Designing a helical minibinder against a TnsD family protein

The site considered here posed a familiar chemical problem. Leucine, isoleucine and aromatic side chains lay among lysines, arginines and acids, so a binder had to shield greasy surface from water without stranding the charges beside it. The target was a TnsD family Tn7-like transposition protein from Moraxellaceae, possibly a single domain of it, and the binder was a 63-residue chain with two helices. Every structure and binding effect described here, however plausible, was computed rather than measured.

Target sequence: MNQDSHVDDGHNNHITDLTIKNRENWLNLIKQNGVKPARLLNAALYAWLYRNDKHWLLETNQGFHQKYIPQGSKVDWHNRDLFFVKQLIKLNNDLLWDLDSPRRSATWWMKQTLHSSTIEKNLSLLPITQLFLQKYNESISFYQIRRISRTLIKMKLEHQDNHRWRVLRLSGLSEERLTEDAKSFLNLIISP

Starting binder: MTLKEMMKKFVEKFDEEMEAAEEIVKSKGPSEEKSKELKEAVLYSLVQNFYEEMREYQNKNKQ

Predicted structure:
Amino acid sequence: MNQDSHVDDGHNNHITDLTIKNRENWLNLIKQNGVKPARLLNAALYAWLYRNDKHWLLETNQGFHQKYIPQGSKVDWHNRDLFFVKQLIKLNNDLLWDLDSPRRSATWWMKQTLHSSTIEKNLSLLPITQLFLQKYNESISFYQIRRISRTLIKMKLEHQDNHRWRVLRLSGLSEERLTEDAKSFLNLIISP
Amino acid sequence: MTLKEMMKKFVEKFDEEMEAAEEIVKSKGPSEEKSKELKEAVLYSLVQNFYEEMREYQNKNKQ
Repeated sequence: MNQDSHVDDGHNNHITDLTIKNRENWLNLIKQNGVKPARLLNAALYAWLYRNDKHWLLETNQGFHQKYIPQGSKVDWHNRDLFFVKQLIKLNNDLLWDLDSPRRSATWWMKQTLHSSTIEKNLSLLPITQLFLQKYNESISFYQIRRISRTLIKMKLEHQDNHRWRVLRLSGLSEERLTEDAKSFLNLIISP
Repeated sequence: MTLKEMMKKFVEKFDEEMEAAEEIVKSKGPSEEKSKELKEAVLYSLVQNFYEEMREYQNKNKQ
């Protein structure tokens, strides 16, 4: 039964279950299709809302284009920047004594935040996070040197000779993949 | 200072500090477990410091 649905007097806290359901259906329809196609796809729903919930319908349709604009224009990117970099600094401190992590590329850092897509798409709006990623991006060379250094500790504590093949095997590295800087480092540490 | 010079100094320091840690272990007595922990802590600290020096070098020189 279609009624003027706000029969509770001055409190107006009660919306009918039908109105709630029709609002949800309309929101889904415009999200999938946009406002004008949604009117064509379900003209009866549009007409019902126009008759029974007109203010909400018109505000929602007008706001859909504005609300569908990426939140970037309304987002406090400075506070978001500080939020991301605080997480990254915390992680960096937790990794201070960890020589075993995967390569800590800029992409790897972003994935640790669980917001990598947001950071990648909005990096120009995140200057402090960008500086962190530039500073702490681990090159392939530095990754290989870190792995070799960890192996050097293990071999020294276990009194093993630093033979080239053994260092590479324990580090999980291959000769053909070594960078020039990693080769230079390896040459300095191997036994004569 | 070049990266190669930095690596060479690290290797020299690594050997020197391991030797110094061995002397401390000798003076403290026979616990092999505690000896290994001390040596490991010294060597991890050296490697971590070396790695941070390399990072600062890279950031300054954009290797």

Residues numbered up to 63 below belong to the binder, and all higher numbers to the target. At the start, binder helix 1 ran from target D181 and F185 to K156, while helix 2 reached from L157 past L99 to F142 and K135. Each design was built on, and compared with, the best so far, called the parent.

1. L3M+F14L+V47I seemed to diminish predicted affinity greatly. In helix 1, F14 had lain against target L152, I153 and K156, whereas the smaller leucine reached only K156, and M3 kept F142 but let go of D181. In helix 2, I47 held S149 and I153 but lost L99. Each edit gave up some packing, so none could be blamed alone. The starting binder remained the parent.

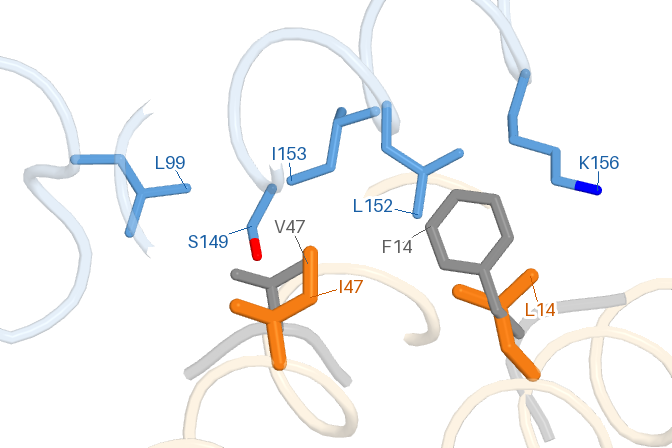
V47I and F14L near target L99, L152, I153 and K156, with old side chains in gray, new ones in orange and target residues in blue. Throughout, dashed lines are the polar contacts of just the one model drawn; some don't hold up in repeat predictions, and the text doesn't count them.

2. Introducing K36Y+Y57W+Q58R in helix 2 gave an improvement in predicted binding. K36 had made no lasting contact, but tyrosine settled on target L157. R58 kept the glutamine's packing on F142 and added hydrogen bonds to the backbone of K135 and N137, a natural role for a long side chain rich in donors. Position 57 stayed off the target. Either new interaction could have helped, and all three edits were carried forward in the new parent.

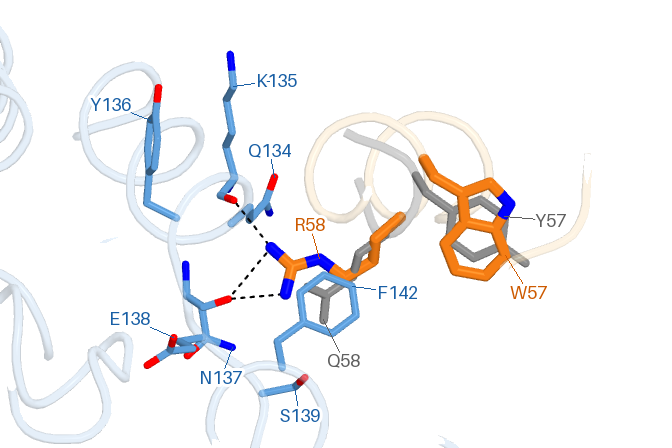
Q58R and Y57W beside target K135, N137 and F142.

3. Per the model, binding after F10L+Y44F+V47I+M54N moved sharply downward from the parent. No reliable pose emerged, so only the old contacts offered clues. F10 had rested on target F185, V47 on L99, S149 and I153, and M54 on F142 and I145. Y44 had hydrogen-bonded to R150, which phenylalanine, lacking the hydroxyl, could not do. Shrinking F10 or making position 54 polar could equally have spoiled nonpolar packing.

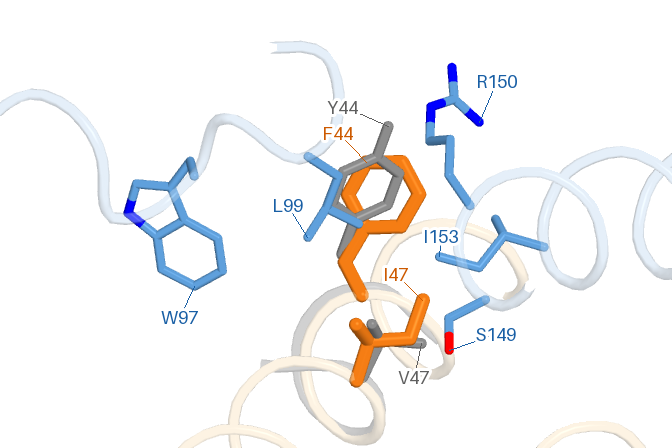
V47I and Y44F, overlaid on the parent's pose, near target L99, S149, R150 and I153.

4. L3A+M7L+Y51L was judged, by prediction, probably a much worse binder. M7 had stretched across target D181, S184, F185 and L188, but the branched leucine touched only F185. A3 left the target, and L51 kept R146 while losing F142 and the hydrogen bond to E138. Binder F50 also came away from I145 and F185, which suggested a general loosening at this end of the site.

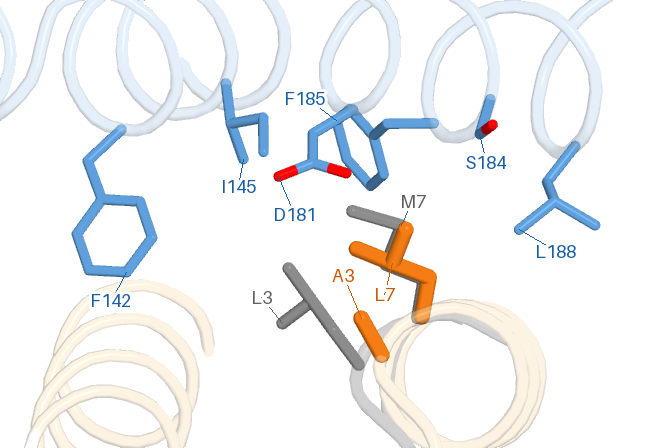
M7L and L3A facing target D181, S184, F185 and L188.

5. E22K+K39V+V47A seemed to weaken modelled affinity severely, and the complex could not be placed with confidence. E22 and K39 had only grazed target H159 and L157, whereas V47 had sat among L99, S149 and I153. Alanine may have left a cavity there. Together with the isoleucine designs, this hinted at a space sized for valine, though position 47 was never changed alone.

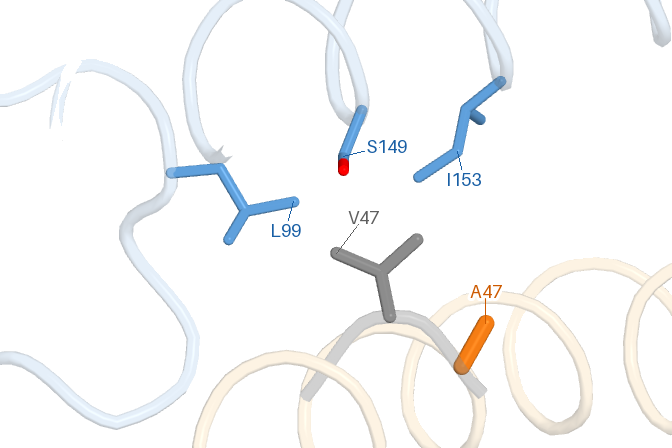
V47A, overlaid on the parent's pose, with target L99, S149 and I153.

6. With L43Y+F50S+E56H came a steep decline in predicted binding. F50 had covered target I145 and F185, and the small, polar serine reached neither. Y43 retained the leucine's partners, I153, K156 and L157, while position 56 had no stable contact before or after. The binder shifted, pulling M7 off L188 and F14 off I153 and K156. Both the missing ring at 50 and the added ring at 43 were plausible causes.

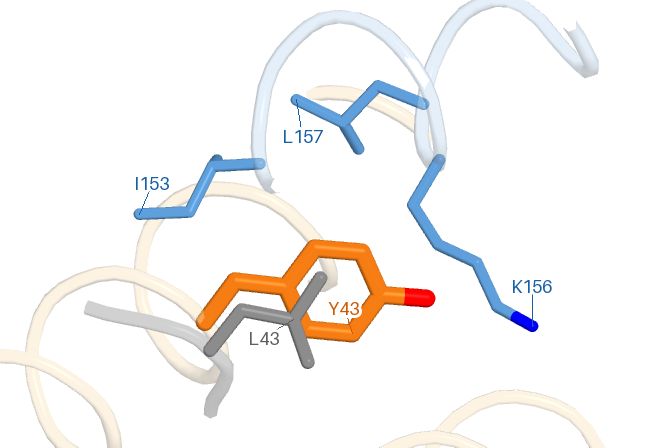
L43Y against target I153, K156 and L157.

7. In the model, L3I+F10Y+Y36A+L43I sent binding far below the parent's. Isoleucine branches closer to the backbone than leucine, and I43 kept target I153 but lost K156 and L157. A36 also gave up L157, although binder K39 moved onto it. I3 traded D181 for F142, and Y10 stayed on F185. Thinner coverage around K156 and L157 was one reasonable explanation.

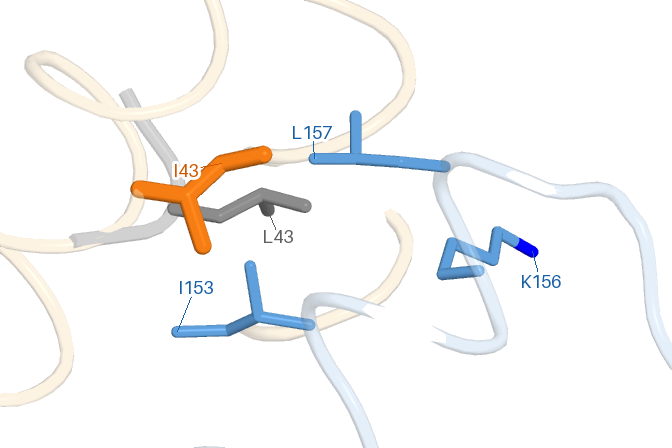
L43I beside target I153, K156 and L157.

8. The prediction for M7H+E22T+E40W was a binder that was probably much weaker, with no dependable pose. Histidine put a rigid, polar ring where flexible methionine had lain along target D181, S184, F185 and L188. Tryptophan added considerable bulk where E40 had met L157, while E22 had been marginal to the interface. Either new ring might have fitted poorly.

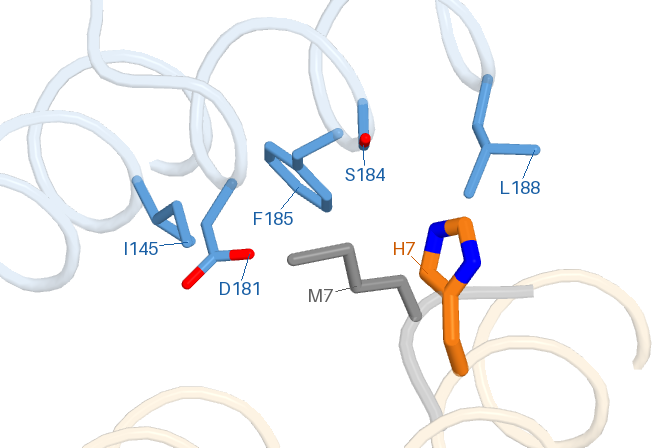
M7H, overlaid on the parent's pose, near target D181, S184, F185 and L188.

9. K39H+L43Y+K62L appeared to diminish computed affinity. Y43 again kept target I153, K156 and L157, and H39, like the lysine, only brushed L157. Near the end of helix 2, L62 could not make the hydrogen bond that K62 had donated to the backbone of Q134, though binder N59 gained one to the K135 backbone. With so little net change, the contacts did not clearly explain the decline.

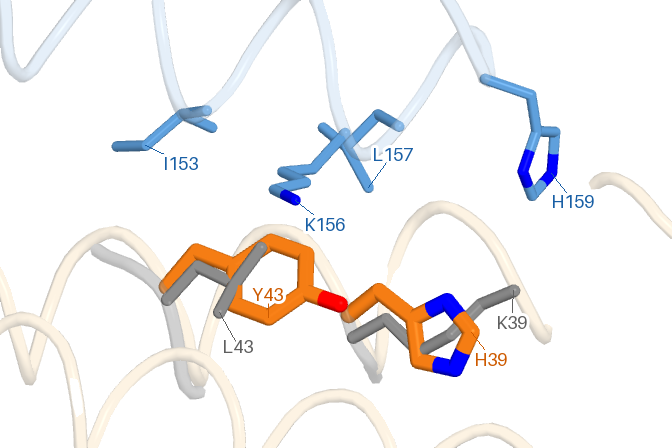
L43Y and K39H near target I153, K156, L157 and H159.

10. Introducing L3F+E22L+K39L+Y44S brought a large drop in expected binding. Y44 had packed against target L99, R150 and I153 and hydrogen-bonded to R150, but the short serine scarcely reached I153. F3 added F142 and I145, while its neighbour M7 lost D181 and L188, perhaps through crowding. L39 settled on L157, and L22 made no steady contact. The added nonpolar contacts evidently did not offset the losses.

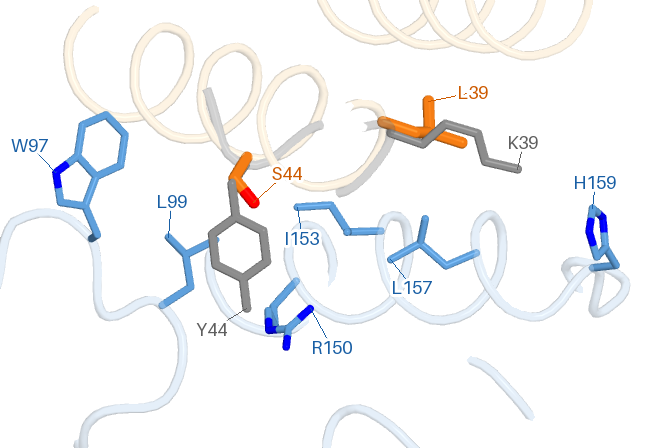
Y44S and K39L with target L99, R150, I153 and L157.

11. Modelled binding after Y36D+Q48M+R55I moved neither up nor down to any real degree, and the parent was kept. D36 largely withdrew from target L157. M48 gave up W97 and the glutamine's hydrogen bond to the L96 backbone, but packed on L96 and L99. I55 kept the arginine's partners, K135 and Y136, and added F142. Either these positions were tolerant or gains and losses cancelled.

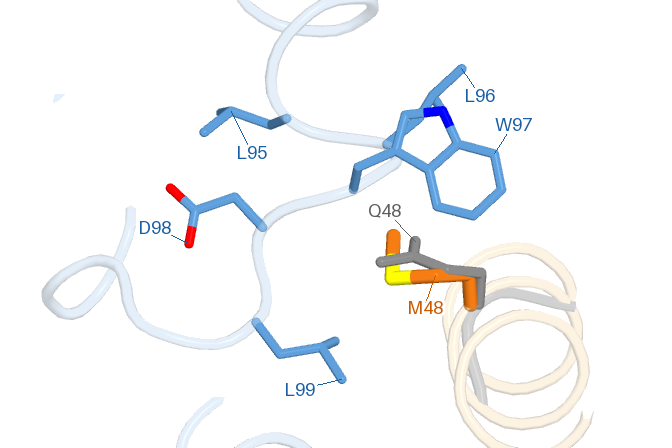
Q48M beside target L96, W97 and L99.

12. E40K+Y44K+Y51V was, by prediction, probably a neutral change, so the parent stood. K40 still lay on target L157 despite the reversed charge. K44 lost L99 and R150, but its long chain kept I153 and hydrogen-bonded to the W97 backbone, possibly replacing the tyrosine's polar anchor. V51 kept only R146, suggesting that the bond from Y51 to E138 was dispensable in this setting.

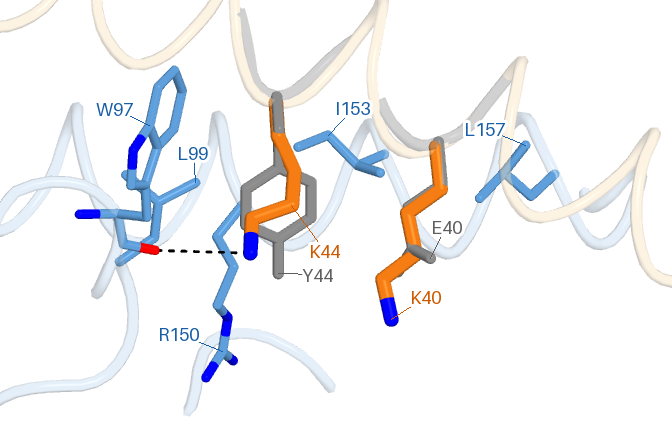
Y44K and E40K near target W97, R150, I153 and L157.

13. K39E+E40M+E56V+R58M seemed to reduce predicted affinity markedly. M58 still packed on target F142 but could not donate the arginine's hydrogen bonds to the backbone of K135 and N137, and binder N59 slipped off K135. M40 added I153 to its contact with L157, while E39 and V56 had no steady partners. The result supported a role for R58 without isolating it.

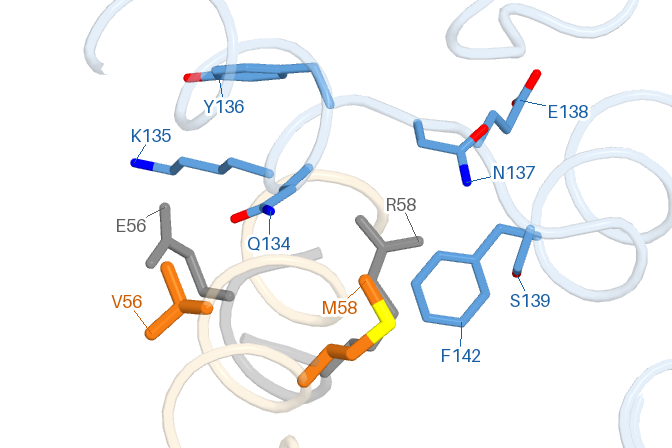
R58M and E56V beside target K135, N137 and F142.

14. Introducing F14K+Y51K+R55L produced a large decline in predicted binding and left the pose uncertain. F14 had covered target L152, I153 and K156, so lysine there put a charge on a largely nonpolar patch, next to another lysine. K51 likewise risked repulsion from R146. L55 replaced an arginine that had packed on K135 and Y136. The two new charges were the likelier culprits, though this was only an inference.

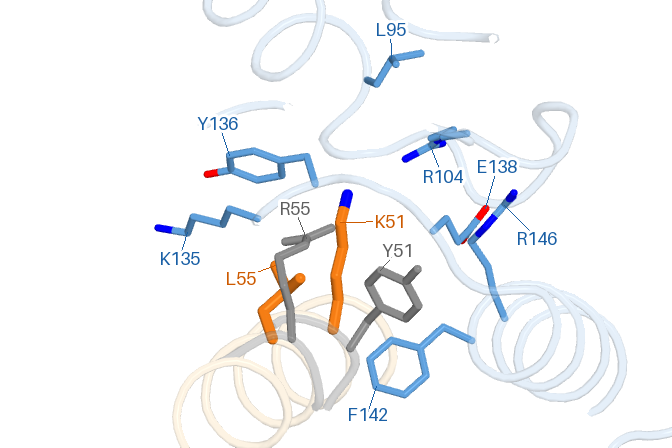
Y51K and R55L, overlaid on the parent's pose, near target K135, Y136, E138 and R146.

15. According to the model, binding after K8R+L43Y+R55K moved downward. R8 packed more fully on target L188, but K55 left K135 and Y136 for F142 and came near the like charge of R104. Y43 lost K156, binder D15 lost its salt bridge to that residue, and M7 and F14 each shed packing. New hydrogen bonds from Y44 and Q48 to the L99 and W97 backbone did not compensate. Every design containing L43Y had now been predicted to bind less well.

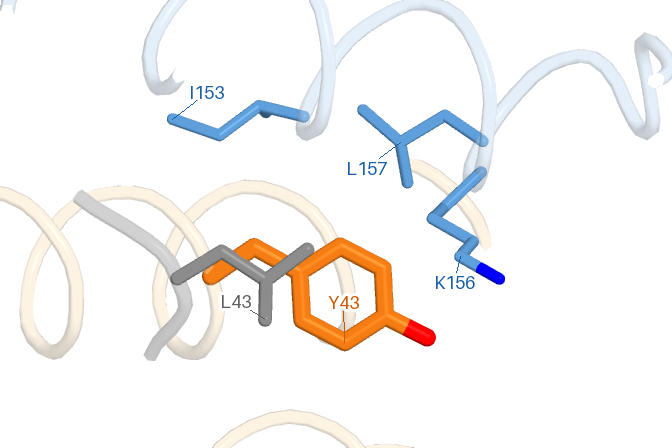
L43Y with target I153, K156 and L157.

16. Y36V+K39Q+Q48R+R55I came out as probably neutral for predicted binding, and the parent was retained. V36 left target L157 as Q39 moved onto it. R48 kept its packing on L96 but lost W97 and the backbone hydrogen bond, and I55 again added F142. The salt bridge from D15 to K156 disappeared, so neither it nor the ring at 36 looked essential here.

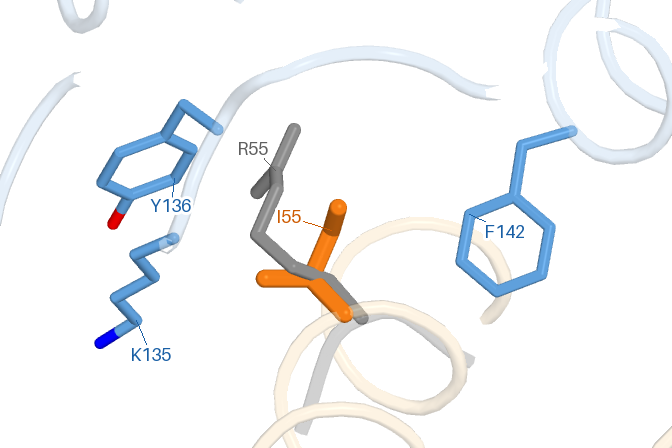
R55I against target K135, Y136 and F142.

17. E12K+P30M+Q48I+Y51I seemed to enhance predicted affinity. I48 dropped the hydrogen bond to the target L96 backbone but kept packing on L96 and W97, which suited a nonpolar side chain. I51 kept R146 and released E138 and F142, while binder K39 settled on L157. K12 in helix 1 and M30 in the loop stayed clear of the target. Shedding polar groups that are costly to bury may have helped, but the contacts did not single out a cause. All four edits were kept.

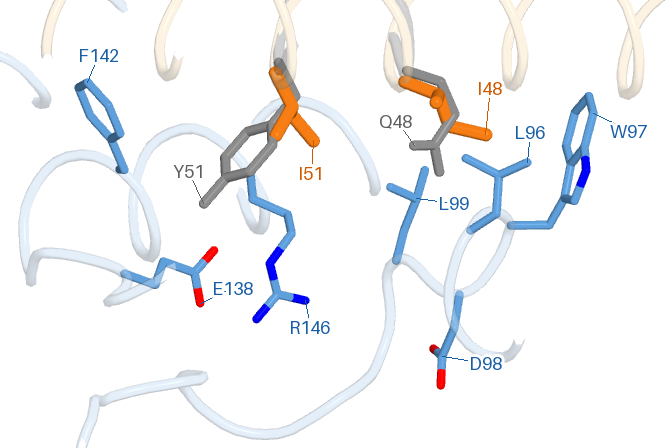
Q48I and Y51I near target L96, W97, E138 and R146.

This last design was the best overall and was predicted, with a confidently modelled interface, to bind far better than the start. It carried E12K+P30M+K36Y+Q48I+Y51I+Y57W+Q58R.

Final binder: MTLKEMMKKFVKKFDEEMEAAEEIVKSKGMSEEKSYELKEAVLYSLVINFIEEMREWRNKNKQ

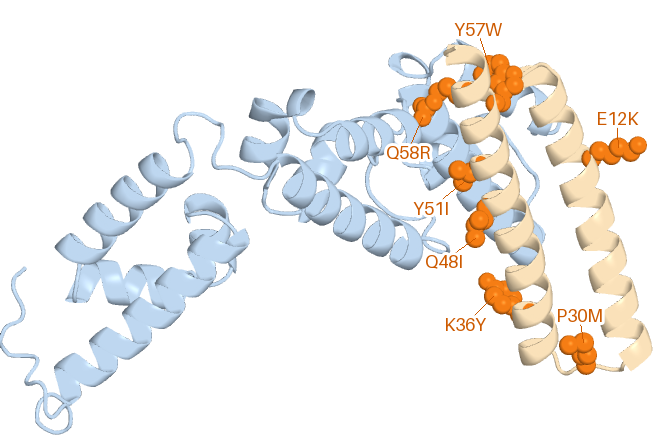
The final complex, with the target in pale blue, the binder in pale orange and side chains that differ from the start as orange spheres.

Because edits always came in groups, the lessons for single positions remained inferences. The predictions favored a closely fitted nonpolar core: flexible M7 along target D181 to L188, aromatic F10 and F50 on F185, F14 and L43 around I153 and K156, small V47 between L99 and I153, and M54 on F142 and I145. Every design that altered one of these, or L3 beside them, was predicted to bind less well, even when the substitutions looked conservative.

Around that core, the predictions favored long hydrogen-bond donors: arginine at 58 for the target backbone at K135 and N137, and tyrosine or lysine at 44 for R150 or the W97 backbone. The best design placed isoleucine at 48 against L96 and W97 and at 51 against R146, while positions 36, 40, 48 and 55 each accepted some quite different side chains. The changes to avoid, on these predictions, were shrinking or enlarging the core residues, making them polar, removing the donor at 44 or 58, and placing lysine close to target K156, R146 or R104.